# Editing a nanobody against an actinomycete acyl carrier protein

The target was an acyl carrier protein from Actinomycetes, a member of a family of small proteins that shuttle acyl chains between biosynthetic enzymes. The binding site combined a largely hydrophobic helical face with an adjoining acidic loop.

Target sequence: MTQMNDNAPATRTLREEELTARVKDTVIAVLELDISREQLTEDTSLYSSFLGMDSMTLLHLLVTLEQEFGIEIDDEDVMNAEMKKVGSLIDLVGRLVVRDGAR

Starting nanobody (VHH, 126 residues): QVQLVESGGGLVQAGGSLRLSCAVSGRISRNLLVGWFRQAPGKEREFVAGIAWRPGFTYVADSAKGRFTISRDNAKNSVYLQMDSLKPEDTALYYCAAADVRTIFNIEDPSEFDYWGQGTQVTVSS

Modelled complex:
């Protein structure tokens, strides 16, 4: 029997939670932050003095995200995403995972 | 497995300009980081500028800011250092160097770069 009520929103919600967690963990690891995933909110500015982001660290973060998710993040992707907040980064990665057929 | 060949050095008067080229060949990847270093007689190698093969990432040493510009031409697999407003203190042997960005934690540290060209001489007369 074909299950017509398999709920894509519930599957997407679990996948979205897993993706969010993976992105946050990557940020914490690359920036060597002494905080929990819950303390790194989506509204946190990527350029806040708390995070200590500089251009070299941003480059490392992008390369690490590409490896973690099997995606390619080009300058158009970064520019279009207006990489200001952690939430913007999560959204970018989520779109690129779908575009690139990644996990 | 990356080879680097510098060109464009020469003699120029103070206030003048030169453009250095670094032809990159071999296995080029998105993770490649290319830097220019220079070494004046009796001094250590000094970072000048760097550019990642990934677009949008350039780095310029304080001593070069406002005077030097680094750029890349993907069609020619080349990295350029445009040097303007040259000073006698810029006289040095200029090296192109490369590494995988994932192993670079201090871009100004030449020991972190794995591949080096043979250098091109820049001489700025007073």
């Amino acid at each position: 029997m074909t299950q017509m009520n398999d709920n894509a929103p519930a599957t997407r919600t679990l996948r979205e939670e897993e993706l969010t967690a993976r992105v946050k963990d990557t940020v914490i690891a690359v920036l060597e932050l002494d905080i929990s995933r819950e303390q790194l909110t989506e509204d946190t500015s990527l350029y806040s003095s708390f995070l200590g982001m500089d251009s070299m660290t941003l480059l490392h973060l992008l390369v690490t995200l590409e490896q973690e998710f099997g995606i390619e993040i080009d300058d158009e992707d970064v520019m279009n995403a207006e990489m200001k907040k952690v939430g913007s980064l999560i959204d970018l990665v989520g779109r690129l995972v779908v575009r690139d057929g990644a996990r | 497995q990356v080879q680097l060949v510098e060109s464009g050095g020469g003699l120029v008067q103070a206030g003048g300009s030169l453009r250095l080229s670094c032809a990159v060949s071999g296995r080029i990847s998105r993770n490649l980081l290319v830097g220019w270093f220079r070494q004046a007689p009796g001094k250590e190698r000094e970072f000048v500028a760097g550019i990642a093969w990934r677009p949008g990432f350039t780095y310029v040493a304080d001593s070069a800011k406002g005077r030097f510009t680094i750029s890349r031409d993907n069609a020619k697999n080349s990295v350029y250092l445009q040097m303007d407003s040259l000073k006698p203190e810029d006289t040095a042997l200029y090296y192109c160097a490369a590494a995988d960005v994932r192993t670079i934690f201090n871009i100004e540290d030449p020991s972190e770069f794995d591949y080096w060209g043979q250098g091109t001489q820049v001489t700025v007369s007073s």

All structures were computed, and every change in binding reflects a model's assessment of the interface, not a measurement. Residues are numbered sequentially along each chain, not by an antibody scheme.

At the start, the binder's CDR2 and CDR3 lay against the target's Ser55 to Val63 stretch, while Arg30 in CDR1 formed salt bridges with target Glu66 and Asp74. Each step made one edit to the baseline, the best design up to that point.

## CDR2 along the helical face

Step 1 made G56P at a CDR2 glycine with no steady target contact. Judged against the baseline, the variant's predicted hold was looser, and the edit was dropped. No pose could be assigned with confidence. Proline restricts the backbone and may have disfavored the shape this loop needed.

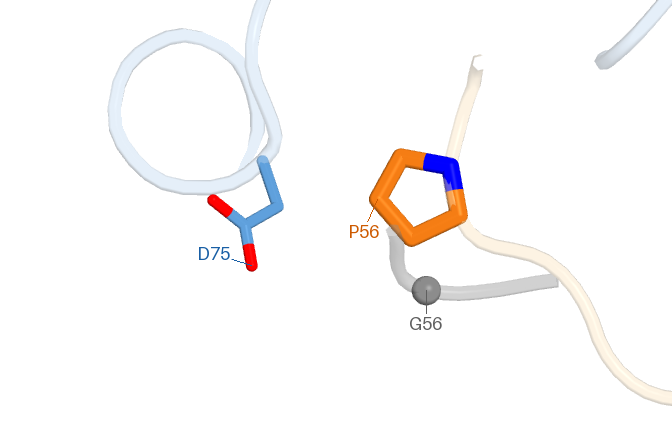
G56P, laid onto the earlier design's pose near target Asp75, with the old side chain gray, the new one orange and target residues blue. These views use one predicted model apiece and draw its polar contacts as dashes; the text follows the consensus of the predictions, so the two can differ.

Step 2, Y59N, replaced a CDR2 tyrosine that rested against target Ser55 and Met56. For predicted binding, the edit was inconsequential and was not kept. Asn59 made no lasting contact, but binder Phe57 shifted from target Leu58 and Leu62 onto Ser55 and Met56, perhaps compensating for the missing ring.

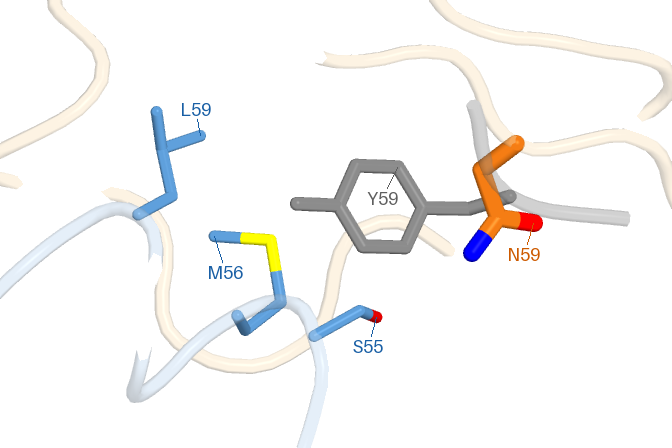
Y59N beside target Ser55, Met56 and Leu59.

Step 3, R54T, removed a CDR2 arginine that touched target Leu59 and Leu62, paired with Glu66 and hydrogen-bonded to the Ile73 backbone. The edit tended to improve modelled binding and entered the baseline. Thr54 lay against target Asp74, binder Pro55 settled onto target Leu59 and Val78, and the Gly56 backbone bonded to target Asp75. The shorter side chain probably let the loop seat better, outweighing the lost salt bridge.

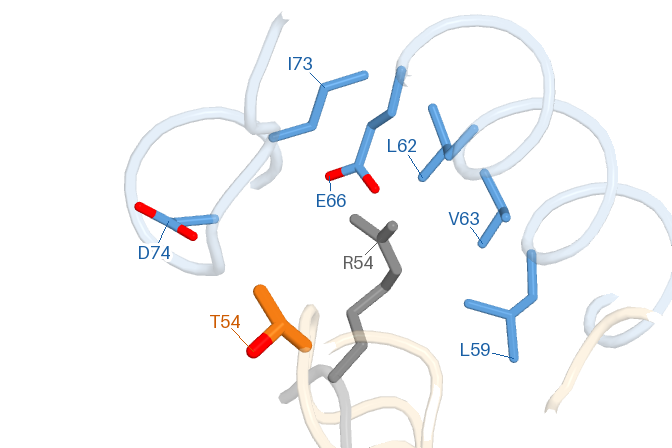
R54T among target Leu59, Leu62, Val63, Glu66, Ile73 and Asp74.

## CDR3 and CDR2 near target His60 and Asp75

Step 4, R102L, changed a CDR3 arginine lying on target Val63. Predicted affinity climbed, and the edit was carried forward. Leu102 covered both His60 and Val63, while binder Asn31 and Ile107 gained contacts with target Val63 and Met56, respectively. A medium-sized nonpolar side chain apparently suited this patch better than a long, charged one.

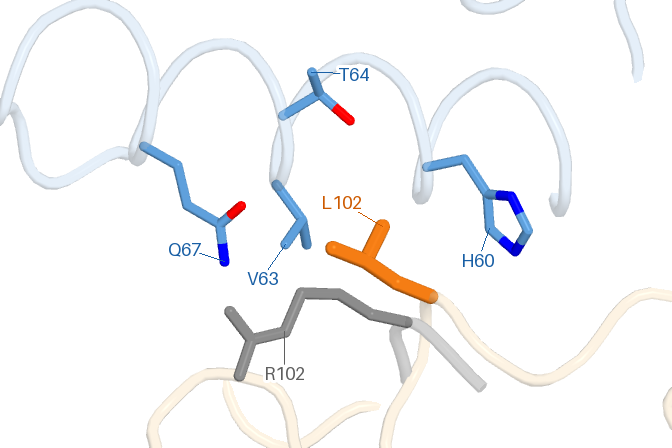
R102L facing target His60, Val63, Thr64 and Gln67.

Step 5 returned to G56P, now that the glycine backbone bonded to target Asp75. Compared with the baseline, the edit was predicted to reduce affinity sharply and was discarded. Pro56 touched Asp75 but, lacking an amide hydrogen, could not donate a bond, and binder Arg30 lost its salt bridge to target Asp74. Backbone restriction was again a plausible cause.

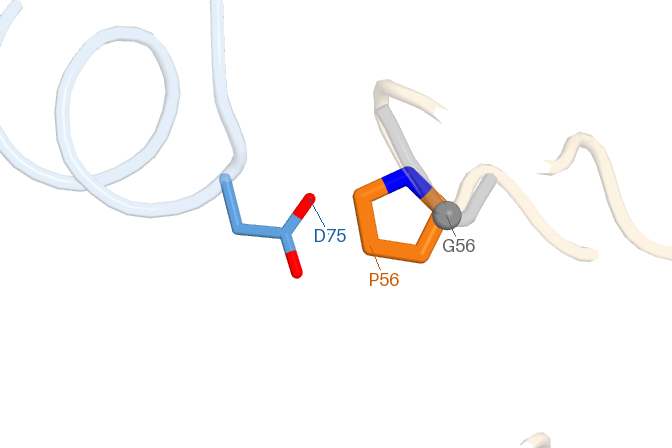
G56P next to target Asp75.

Step 6, L102F, enlarged the CDR3 residue covering target His60 and Val63. Computed target engagement was greatly reduced, so leucine stayed. Phe102 kept Val63 but exchanged His60 for Gln67, suggesting that the ring was too bulky to sit where leucine had.

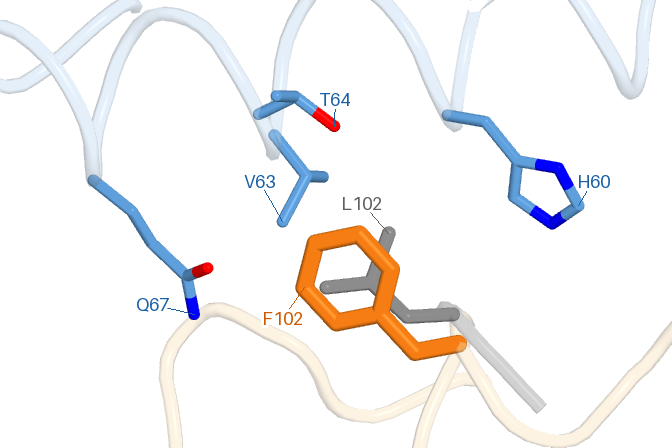
L102F with target His60, Val63, Thr64 and Gln67.

Step 7, F105T, removed a CDR3 ring that leaned on target His60. The predicted hold was neither firmer nor looser, and the baseline stood. Thr105 made no steady contact, and the backbones of binder Val101 and Ile104 lost their hydrogen bonds to His60, while Thr54 gained one to target Asp74. The ring seemed dispensable, though the new bond may have offset some loss.

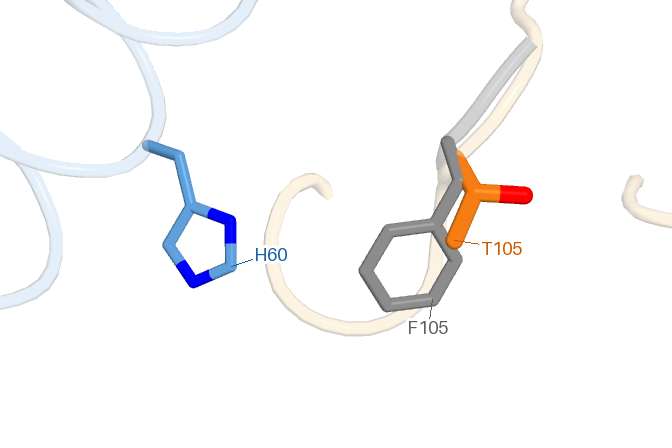
F105T near target His60.

Step 8, F57P, replaced the CDR2 phenylalanine nestled against target Leu58, Leu59, Leu62 and Val78. For predicted binding, this was very harmful, and it was rejected. Pro57 reached only target Ser55, and the loop's contacts shifted, breaking the bond from binder Gly56 to target Asp75. Lost hydrophobic packing and a constrained backbone could both have contributed.

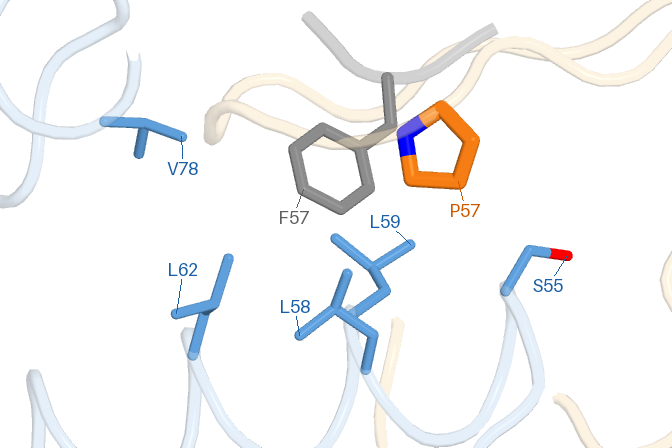
F57P among target Ser55, Leu58, Leu59, Leu62 and Val78.

## CDR1 and CDR2 at the edges of the site

Step 9, N31R, lengthened a CDR1 residue in contact with target Val63. The edit tended to leave modelled binding alone and was not adopted. Arg31 retained Val63 and reached Gln67 without forming a salt bridge to Glu66, while binder Phe57 lost target Val78. The flexible side chain seemed to be accommodated without adding much.

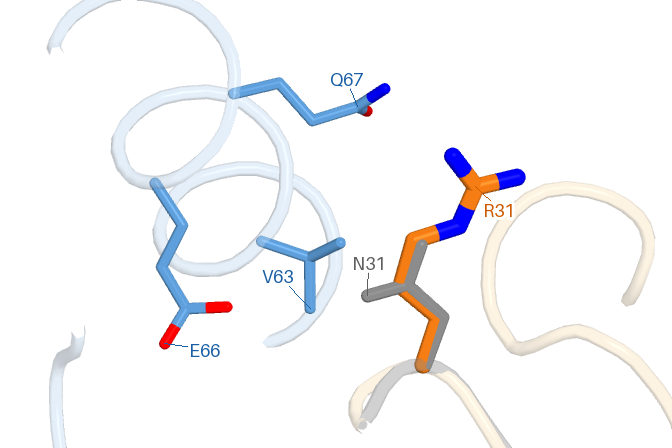
N31R beside target Val63, Glu66 and Gln67.

Step 10, Y59G, stripped away a CDR2 tyrosine that by then bonded to the target's Ser55 backbone and lay against Ser55, Met56 and Leu59. Predicted affinity fell steeply, and tyrosine was retained. Gly59 had no stable contact, and binder Pro55 and Gly56 lost target Leu59 and Asp75, respectively. Asparagine had been tolerated in the starting design, so either the tyrosine now mattered more or glycine left the strand too flexible.

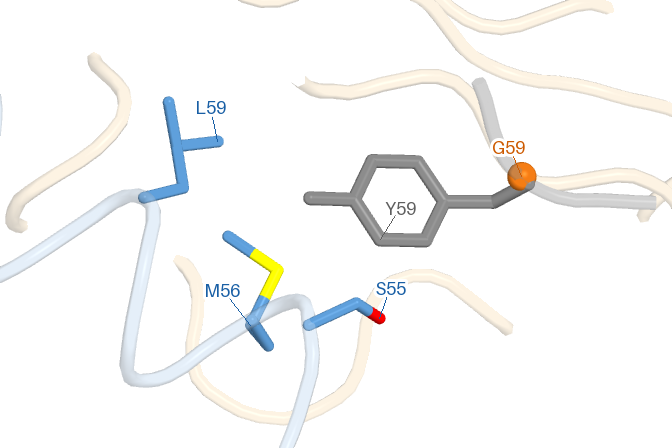
Y59G with target Ser55, Met56 and Leu59.

Step 11, T54D, put a negative charge on the CDR2 residue touching target Asp74. The edit was predicted to reduce affinity and was set aside. Asp54 still touched Asp74 but sat close to target Asp75, and binder Arg30 lost its salt bridge to Asp74. Repulsion from the acidic loop was the likely reason.

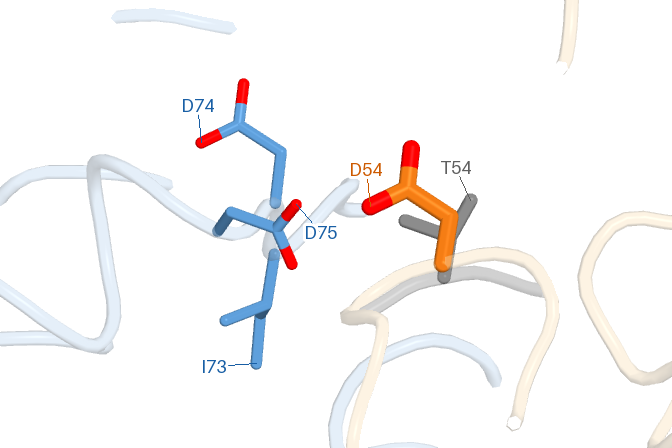
T54D against target Ile73, Asp74 and Asp75.

Step 12, G56R, added a basic side chain to the CDR2 glycine whose backbone bonded to target Asp75. Computed engagement was comparable to the baseline, which remained in place. Arg56 kept that bond and lay against Asp75 without a salt bridge. The position evidently had room for a side chain, which pointed to the backbone as proline's problem.

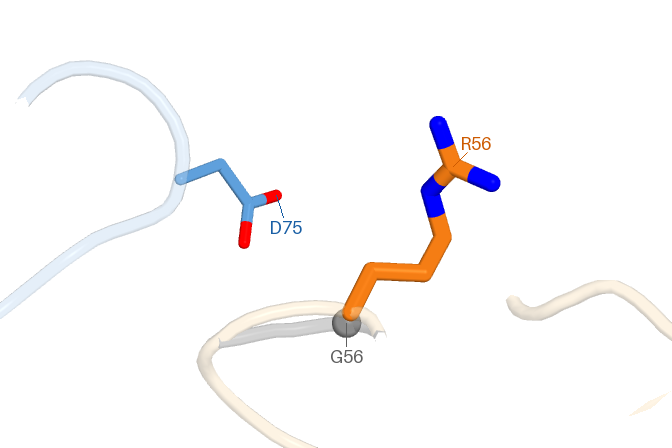
G56R alongside target Asp75.

## Side chains facing target Val63 and Leu59

Step 13, N31V, substituted a nonpolar residue for the CDR1 asparagine on target Val63. The predicted hold was far looser, and the edit was abandoned. The variant had no reliable pose, so contacts could not explain the result. Since arginine was tolerated, valine's branching near the backbone or its lack of polar groups may have disturbed CDR1.

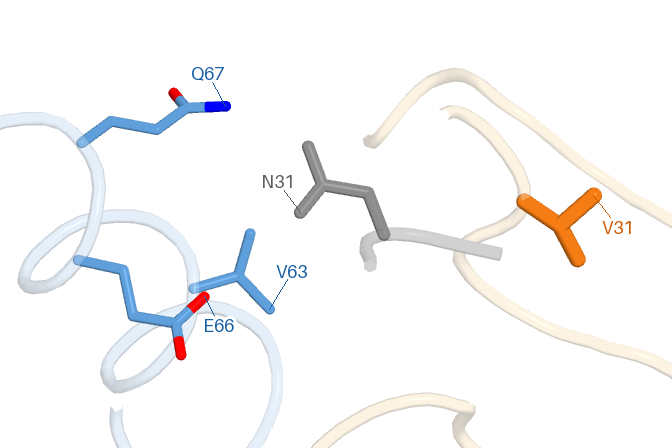
N31V, laid onto the earlier design's pose near target Val63, Glu66 and Gln67.

Step 14, L102V, shortened the CDR3 leucine spanning target His60 and Val63. For modelled binding, the edit was strongly detrimental and was not kept. Val102 only grazed both residues, and binder Asn31 lost Val63. Taken with the phenylalanine result, this suggested a narrow size preference at the position.

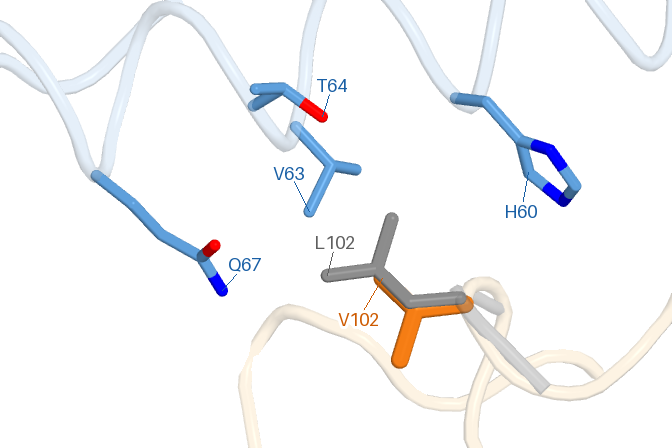
L102V opposite target His60, Val63, Thr64 and Gln67.

Step 15, A52L, enlarged a CDR2 alanine that sat against target Leu59. The edit worsened predicted binding markedly, so alanine remained. The pose became uncertain, leaving no contacts to interpret, but leucine may have been too large for the space between the two proteins.

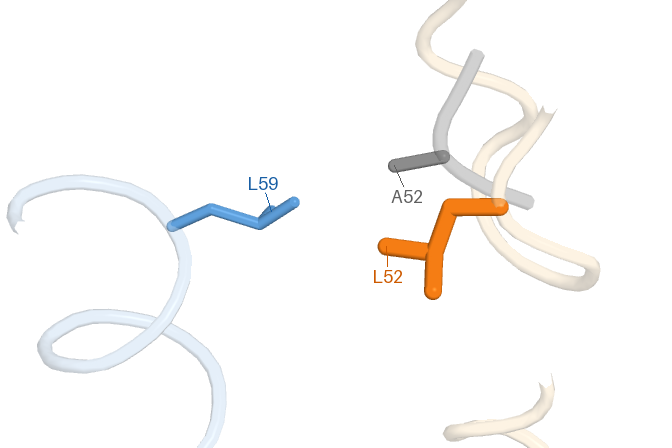
A52L near target Leu59.

## CDR2 between the helix and the acidic loop

Step 16, P55M, replaced the CDR2 proline resting on target Leu59 and Val78. Predicted affinity rose, and the variant became the baseline. Met55 kept both contacts and added Leu62, Val63, Glu66 and Ile73. Binder Tyr59 gained a hydrogen bond to target Ser55, although Gly56 lost its bond to target Asp75. The long, flexible side chain probably filled a mostly hydrophobic groove that proline had only partly occupied.

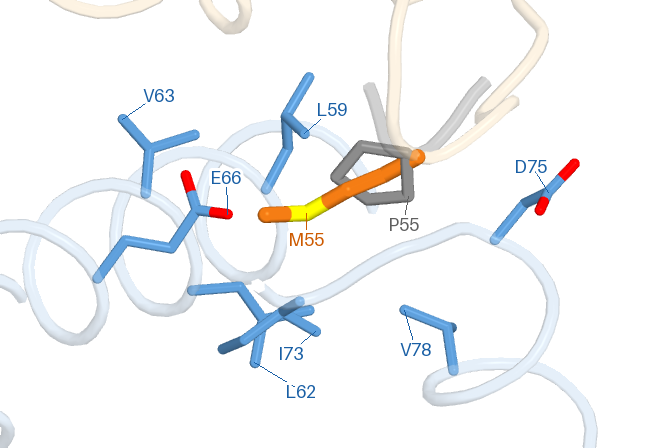
P55M among target Leu59, Leu62, Val63, Glu66, Ile73, Asp75 and Val78.

Step 17, M55R, exchanged that methionine, which lay between target Leu59, Ile73 and their neighbors, for a charged residue. The edit was predicted to reduce affinity greatly and was rejected. Arg55 touched Leu59 and Leu62, paired with Glu66 and bonded to the Ile73 backbone, just as the original Arg54 had. It lost Val63 and Val78, and binder Arg30 lost its own bond to Ile73. The polar contacts apparently could not replace nonpolar packing.

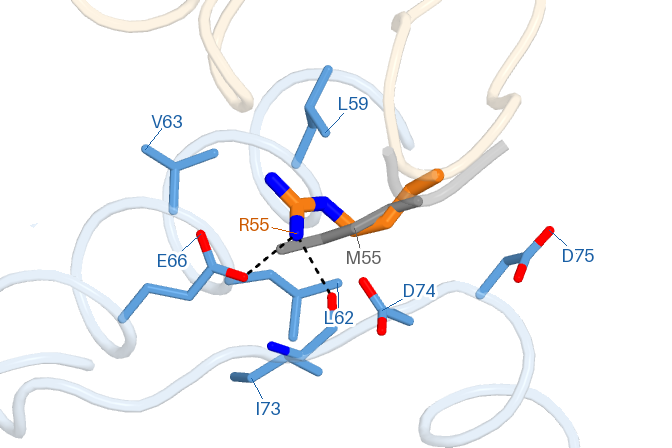
M55R with target Leu59, Leu62, Val63, Glu66, Ile73, Asp74 and Asp75.

Step 18, M55I, placed a shorter, branched side chain at the same position, where methionine reached from target Leu59 to Glu66 and Ile73. Computed engagement was reduced, and methionine stayed. Ile55 gained a backbone hydrogen bond with target Asp75 but packed only against Leu59 and Leu62. Hydrophobicity without reach seemed insufficient.

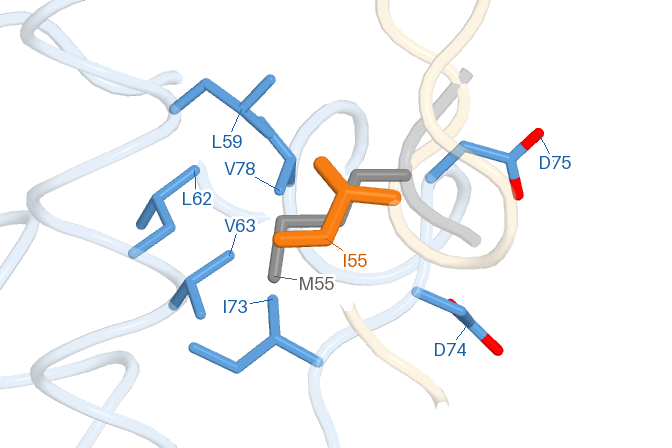
M55I among target Leu59, Leu62, Val63, Ile73, Asp74, Asp75 and Val78.

## The resulting complex

The best design carried R54T, P55M and R102L. It was predicted to bind far better than the starting nanobody, and its interface was modelled with confidence.

Final sequence: QVQLVESGGGLVQAGGSLRLSCAVSGRISRNLLVGWFRQAPGKEREFVAGIAWTMGFTYVADSAKGRFTISRDNAKNSVYLQMDSLKPEDTALYYCAAADVLTIFNIEDPSEFDYWGQGTQVTVSS

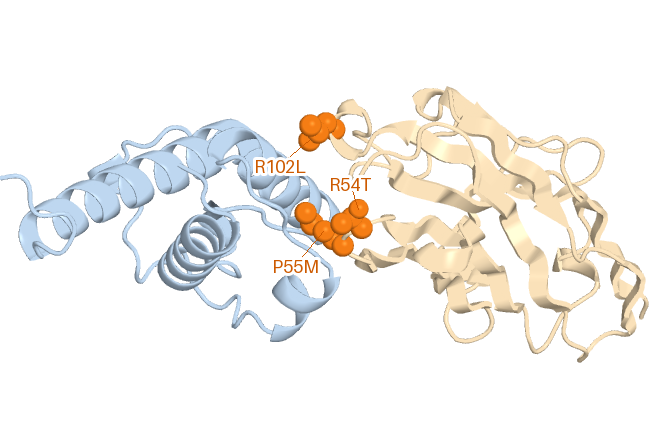
The whole final complex, with the target pale blue, the binder pale orange and the side chains that differ from the start as orange spheres.

## What the target wants from a binder

The predictions favored nonpolar side chains of the right shape across the helical face. Binder position 55 did best with methionine, reaching from target Leu59 and Leu62 to Ile73 and Val78, and position 102 with leucine over target Val63. They also favored keeping Phe57 on the target's leucines, a small alanine at 52, and Tyr59 beside target Ser55 and Met56. Binder Val101, Ile104 and Ile107 completed this surface but were never edited.

At the acidic edge, the models favored a small, uncharged threonine at binder position 54, whose backbone bonded to target Asp75. Positive charge came from binder Arg30, paired with target Glu66, Glu72 and Asp74, and from framework Arg72, paired with target Asp75; neither was tested by an edit.

The predictions argued against proline at binder positions 56 or 57, glycine at 59, valine at 31, leucine at 52, aspartate or arginine at 54, and arginine or isoleucine at 55. At 102, they disfavored arginine as well as the bulkier phenylalanine and the shorter valine.